# Designing a minibinder for molybdopterin-guanine dinucleotide biosynthesis protein B

The target is molybdopterin-guanine dinucleotide biosynthesis protein B from Paenibacillus.

Target sequence: MSLLNKGSVEQSKMRPFVCQIVGYKNSGKTTLVCSLVEKLKKQGFRVAVIKHDAHDFEMDHPGTDSFRHRAAGASAIALVSPRKTAVIREEEIQLDDLVKGFSNYDIILVEGFKQESYPKLIMIRRDEDRELICSLKSVKGVVTWLPAEETLAGVDEEAAGRMAIFGKDDIGHITNWLQQQI

Starting binder sequence: GQLVVELPDSVYVLPYNDEGGPLSPDQERRFMAALRDAMEEYFETGDEAELIRNVRDILREFYGQ

Computed backbone of the complex, before any changes:
């Protein structure tokens, strides 16, 4: 009984760690994601990426004009190789469903989807970007172009004490932090 | 709507057929035509690596990198 349970538990540990990298346009999220993917893969981890190329936060809210237009448009386009190496379809899809598709990976980096509740690092390039720290769910840390003390100015002391703080070029430290979550 | 493009270790979720999207109607037609052309070429050659490269190049051209 216990030996079979040990095998099952070890297989259950194959669930990927999901980390969102979020920030406003031109905050450096794409560059960071690319650097993290490269470094994690060189270290032997299986890494998947989910990218959401959206205009604005409000396009993803139900009831907005953009959301209504997307819901009304209906055109199915499928481009599928025999091994499903490339699949293209018009679909309203949820992040959770995309994550399930990478269940055999060690880590999934999600670029965008700001309103989702997975653990996330916030890109802070400009003072205005700091508003995201308090307005988004499940913020675990920041990757900042600004001095650390300036980045967290005005954030609740207890919340700030639980956040990881990285500089924009701290790829090694960010990678180590991600590995500790796997 | 949203267009979902799945590649071996990545997924792109793109605005498509959307008045506020990054592509004009003409750009959307050219984008979809390019994707169809890549698939037709793949069906003739069977070269999946070339299909992946072509799709990524198309994404870069129309949605940026």

All structures and outcomes here are computed rather than measured, so read every effect on binding as a prediction.

## The loop between the strands and the surrounding surface

Problem: In the starting binder, our first baseline, Pro8 hydrogen-bonds through its backbone to target Tyr105, and first-helix Phe43 grazes target Val80. Do p.Pro8Thr and p.Phe43Met strengthen the binder's predicted hold?

Solution: Yes, predicted binding strengthens greatly, and this candidate becomes the baseline. Met43 nestles against target Leu79, Val80 and Lys84, with a backbone hydrogen bond to Lys84. Thr8 makes only light contacts. Flexible methionine may fit better than a rigid ring, but this comparison cannot divide the credit.

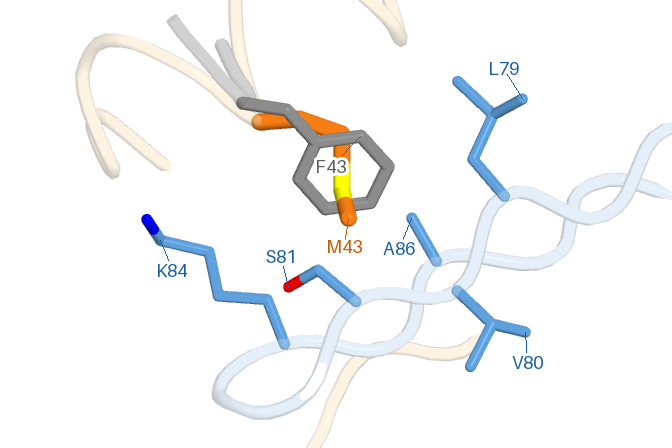
Replacement p.Phe43Met near target Leu79, Val80 and Lys84, with the old side chain gray, the new one orange and target residues blue. These views use one predicted model apiece and draw its polar contacts as dashes; the text counts only contacts that most of the models share.

Problem: Binder loop residue Asp9 forms a salt bridge with target Lys41 and hydrogen bonds with target Val49 and Tyr105. Second-strand Leu14 rests on target Asp53. Is a candidate with p.Asp9Pro and p.Leu14Tyr expected to bind less well than the baseline?

Solution: Yes, much weaker binding is predicted, and no reliable bound arrangement emerges. Proline lacks both the charge and the backbone NH of aspartate, a plausible cause, although tyrosine may contribute.

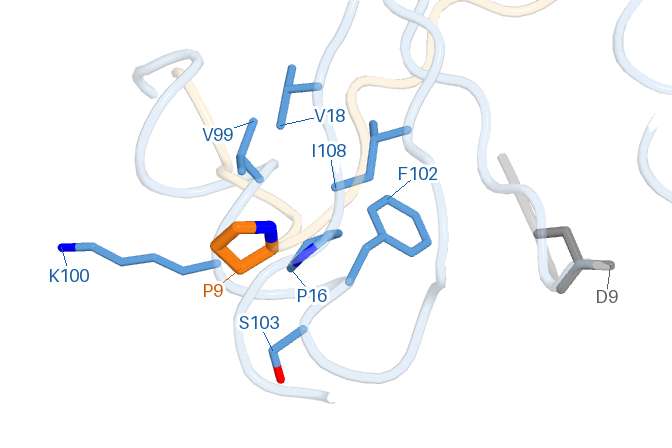
Replacement p.Asp9Pro with target Val99, Lys100 and Phe102.

Problem: Binder Gln27, in the first helix, has no lasting target contact. Is p.Gln27Glu likely to reinforce the interaction?

Solution: No, it is predicted to be badly undermined. The binder shifts: its Leu14, Pro15 and Met32 leave target Asp53, Ala54 and Ser75, respectively. Its Pro15 now meets target Asp53, and its Tyr42 meets target Ser81 and Pro82. Glu27 has no steady partner either, leaving the shift unexplained.

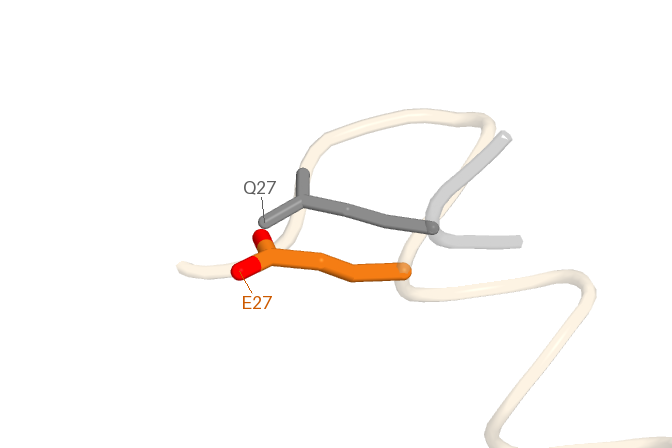
Replacement p.Gln27Glu, with no target residue near enough to draw.

Problem: Binder Asp9 pairs with target Lys41, and second-strand Ser10 lies against target Val49. Good or bad for predicted binding: p.Asp9Phe with p.Ser10Trp?

Solution: Very bad, by prediction. The binder cannot be placed with confidence. Losing the salt bridge, crowding the strand with large rings, or both could be responsible.

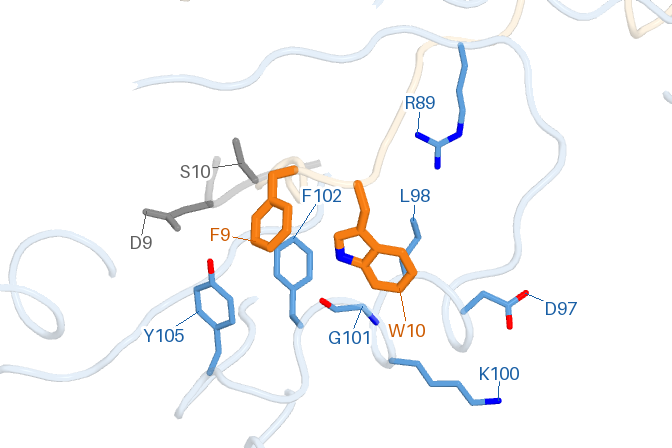
Replacements p.Asp9Phe and p.Ser10Trp with target Leu98, Phe102 and Tyr105.

Problem: If p.Asp9Arg alone reverses the binder's charge opposite target Lys41, should we expect improvement?

Solution: No, expect a decline. Arg9 keeps the backbone bond to target Val49 and still touches target Tyr105, but loses the hydrogen bond to that tyrosine. Repulsion from target Lys41 probably takes the place of attraction.

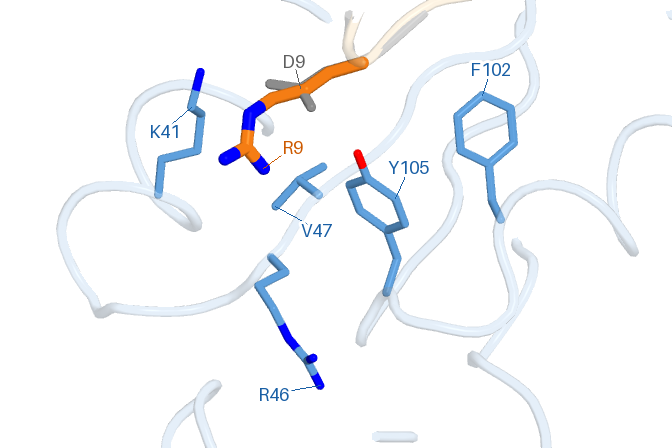
Replacement p.Asp9Arg near target Lys41 and Tyr105.

Problem: Binder Thr8 brushes target Arg83, Lys84, Thr85, Phe102 and Tyr105. Where does p.Thr8Pro stand relative to the baseline?

Solution: Far behind in predicted binding, so Thr8 matters even with Met43 present. Pro8 regains its backbone bond to target Tyr105, but binder Pro15, Met39 and Glu40 lose contact with target Ala54, Ile77 and Leu79, respectively. A stiffer loop may keep the rest of the binder from settling.

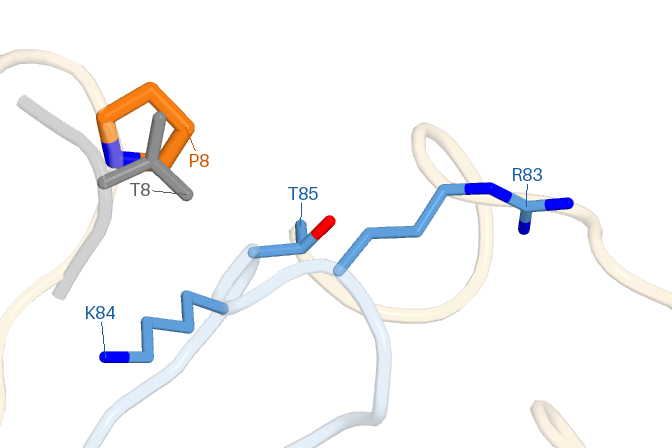
Replacement p.Thr8Pro near target Arg83, Lys84 and Thr85.

## The paired strands and their neighbors

Problem: Binder Glu19, in the loop after the second strand, leans on target Phe67. Does p.Glu19Ala tighten the predicted hold?

Solution: No, predicted binding stays roughly where it was, and the baseline is kept. Ala19 has no steady contact, while binder Met43 picks up target Ser81. The contact with target Phe67 appears dispensable.

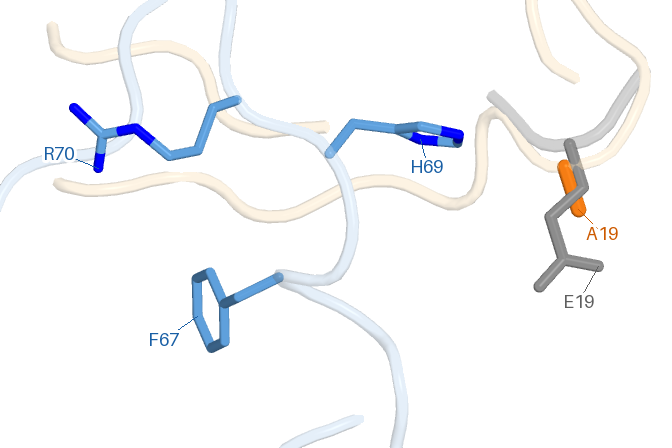
Replacement p.Glu19Ala near target Phe67, His69 and Arg70.

Problem: Binder Leu7, on the first strand, sits against target Ala86. Is the p.Leu7Ser candidate expected to bind less well than the baseline?

Solution: Yes, far weaker binding is predicted. Ser7 merely grazes target Thr85. Binder Ser10 loses target Val49, and binder Arg56 loses target Asp53 and His55. Leucine's nonpolar bulk probably helps seat the wider interface.

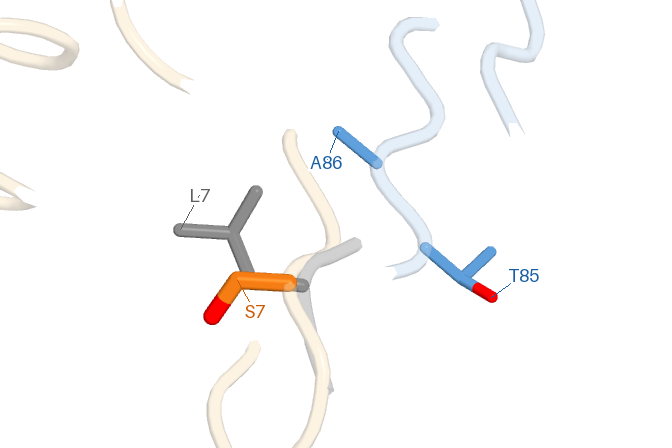
Replacement p.Leu7Ser near target Thr85 and Ala86.

Problem: The binder's first-strand Leu3 touches target Ile88 and Glu90, and its first-helix Met32 touches target Ser75 and Ile77. Are p.Leu3Lys and p.Met32Trp likely to reinforce the interaction?

Solution: No, the prediction is that they severely undermine it, leaving no dependable placement. A charge beside nonpolar target Ile88 or an oversized ring on the helix could be to blame.

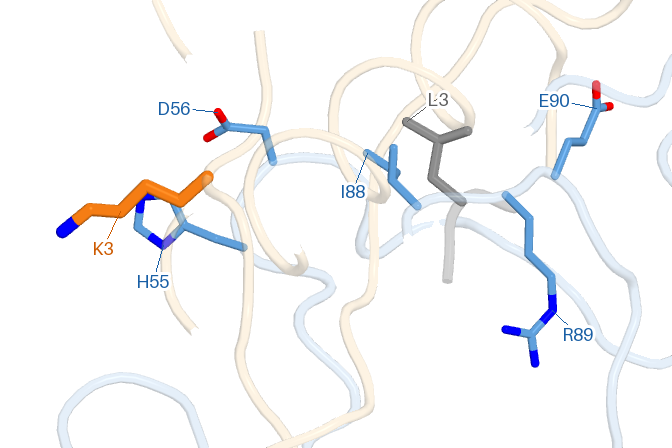
Replacement p.Leu3Lys with target Ile88, Arg89 and Glu90.

Problem: The binder's first-strand Glu6 pairs with the backbone of target Val87 and forms a salt bridge with target Arg89. Its Leu14 touches target Asp53. Good or bad: p.Glu6Arg with p.Leu14His?

Solution: Very bad for predicted binding, with no convincing complex. Arg6 may repel target Arg89, though histidine's share is unknown.

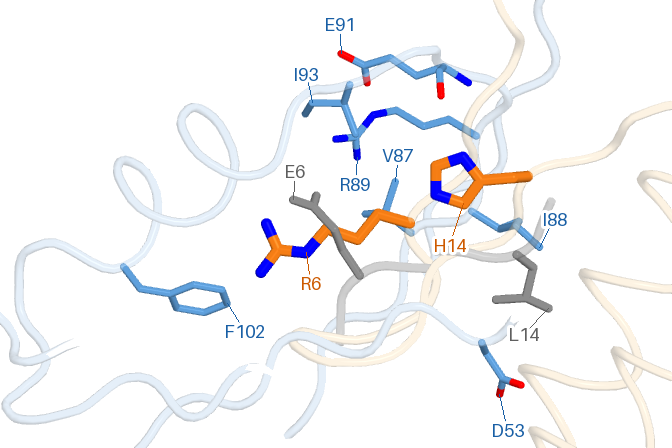
Replacements p.Glu6Arg and p.Leu14His with target Asp53, Val87 and Arg89.

Problem: Binder Leu7 meets target Ala86, and first-helix Leu35 meets target Ile77 and Ile88. With p.Leu7Ile and p.Leu35Tyr, should we expect improvement?

Solution: No, expect a steep decline. Ile7 only skims target Thr85, and Tyr35 keeps target Ile88 but loses Ile77. Binder Ser10 and Glu40 also lose contacts. Leucine's shape may matter at either site.

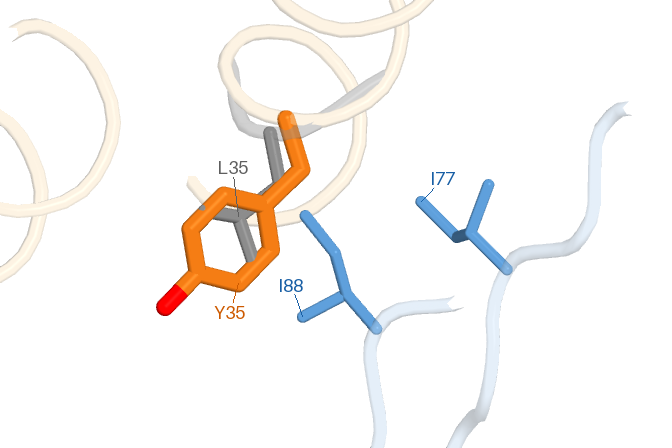
Replacement p.Leu35Tyr near target Ile77 and Ile88.

Problem: The binder's second-strand Val11 pairs with the backbone of target Val49 and Lys51 and presses against target Leu98 and Phe102. Its loop residue Asn17 grazes target Phe57. Where does a candidate with p.Val11Ala and p.Asn17Thr stand?

Solution: Far behind the baseline in predicted binding, and without a trustworthy placement. Alanine may leave the hydrophobic patch underfilled, but neither replacement is tested alone.

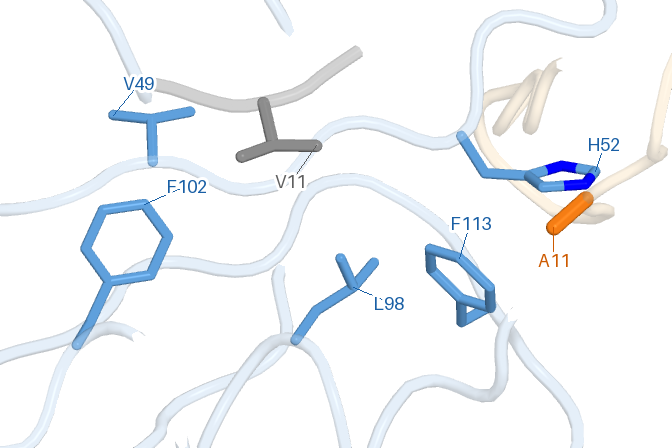
Replacement p.Val11Ala with target Val49, Leu98 and Phe102.

## The helices and adjoining positions

Problem: Binder Met32 touches target Ser75 and Ile77. Second-helix Arg56 forms a salt bridge with target Asp53 and touches target His55. Do p.Met32Gln and p.Arg56Asn strengthen the predicted hold?

Solution: No, predicted binding is about unchanged, and the baseline stays. Gln32 hydrogen-bonds to target Ser75 and Asn56 to target Asp53, perhaps offsetting the lost contacts.

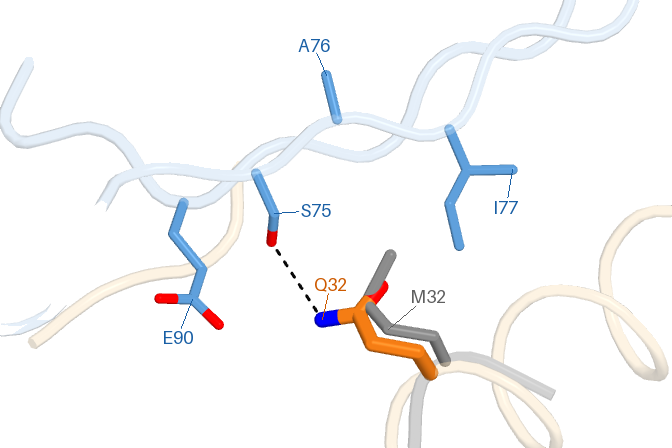
Replacement p.Met32Gln near target Ser75 and Ile77.

Problem: The binder's second-strand Val13 pairs with the backbone of target Lys51 and Asp53 and touches target His52 and Phe113. Its Arg56 also engages target Asp53. Is a candidate with p.Val13His and p.Arg56Tyr expected to bind less well than the baseline?

Solution: Yes, much weaker binding is predicted, and the binder's position becomes uncertain. Larger, polar histidine may fit valine's niche poorly, though tyrosine could also interfere.

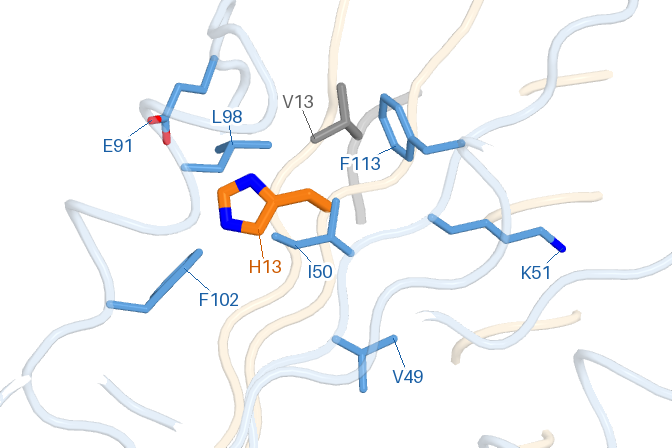
Replacement p.Val13His with target Lys51, Leu98 and Phe113.

Problem: Binder Arg60, in the second helix, just reaches target Asp56. Is p.Arg60Ser likely to reinforce the interaction?

Solution: Yes, reinforcement is predicted, and this candidate becomes the baseline. Ser60 has no steady target contact. Binder Gln2 and Thr8 gain hydrogen bonds to the backbones of target Ile93 and Thr85, while binder Glu40 and Arg56 release target Leu79 and His55. A shorter side chain may let the binder settle differently, but the local contacts do not explain the gain.

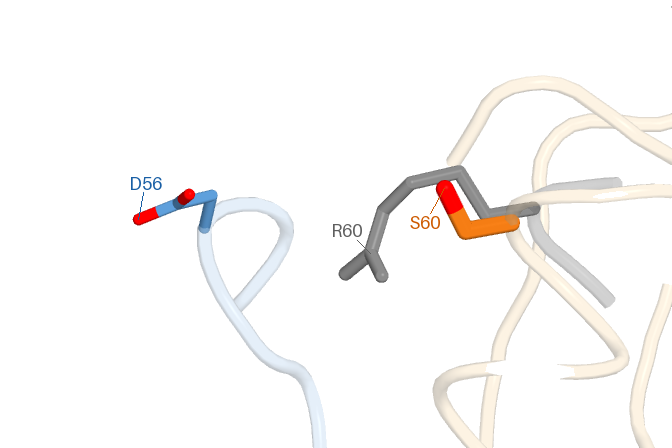
Replacement p.Arg60Ser near target Asp56.

Problem: Binder loop residue Gly20 has no regular target partner. Good or bad for predicted binding: p.Gly20Lys?

Solution: Bad, as modelled. Lys20 finds no partner either. Binder Val4 gains target Glu91, and binder Asp18 moves away from like-charged target Glu90, neither of which explains the loss. The loop may need glycine's flexibility.

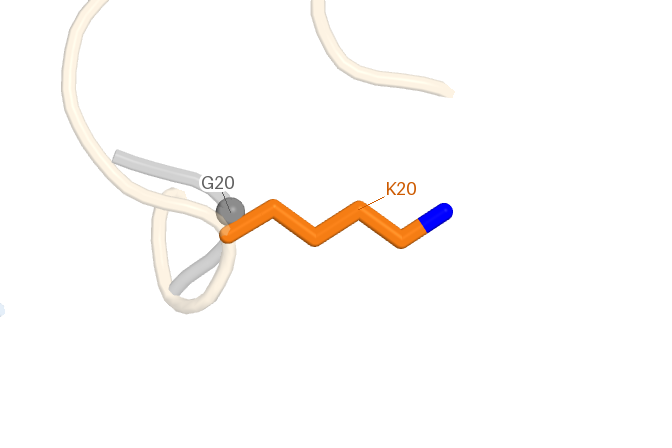
Replacement p.Gly20Lys, with no target residue near enough to draw.

Problem: The binder's first-strand Val4 pairs with target Arg89. Its first-helix Met39 spans target Ile77 to Leu79 and Ala86 to Ile88. Should we expect improvement from p.Val4Ile and p.Met39Gln?

Solution: No, expect a large decline. Ile4 keeps its pairing and adds target Ile93. Gln39 hydrogen-bonds to the backbones of target Ile77 and Ala86 but covers less of the patch, and binder Arg56 approaches like-charged target Lys51. Burying a polar amide may cost more than its bonds repay, although its effect is not isolated.

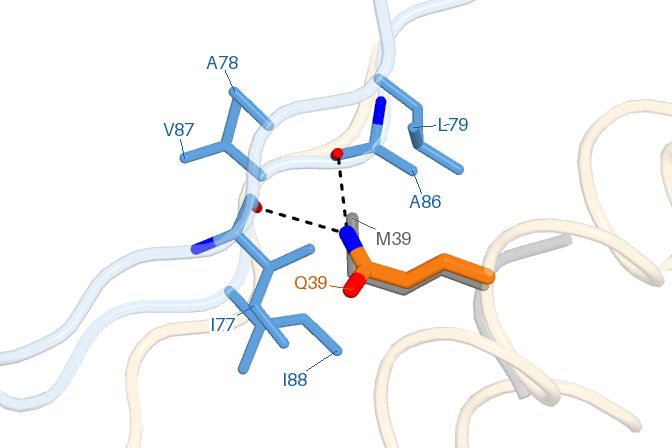
Replacement p.Met39Gln near target Ile77, Leu79, Ala86 and Ile88.

## The whole interface

The best design carries p.Pro8Thr, p.Phe43Met and p.Arg60Ser. It is predicted to bind far better than the start, with a confidently modelled interface.

Final binder sequence: GQLVVELTDSVYVLPYNDEGGPLSPDQERRFMAALRDAMEEYMETGDEAELIRNVRDILSEFYGQ

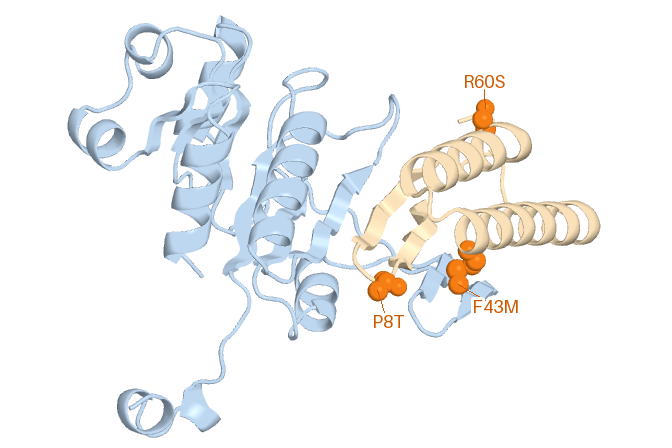
The final complex, with the target pale blue, the binder pale orange and side chains that differ from the start as orange spheres.

The predictions favor a binder whose strands pair, backbone to backbone, with target Val87 to Glu91 and Val49 to Asp53. Single replacements support nonpolar leucine at binder position 7, threonine over proline at 8, and aspartate at 9, facing target Lys41. They also favor binder Gly20, Gln27 and Ser60, although none steadily touches the target.

Paired replacements suggest, less firmly, keeping binder Glu6 opposite target Arg89, compact valines at 11 and 13, and nonpolar Leu3, Leu35 and Met39 around target Ile88. Binder Met43 extends that surface toward target Leu79, while positions 19, 32 and 56 tolerate some change.

Above all, the predictions favor avoiding positive charges opposite target Lys41 and Arg89, proline in the loop between the binder's strands, and changes to the size or polarity of its closely fitted hydrophobic side chains.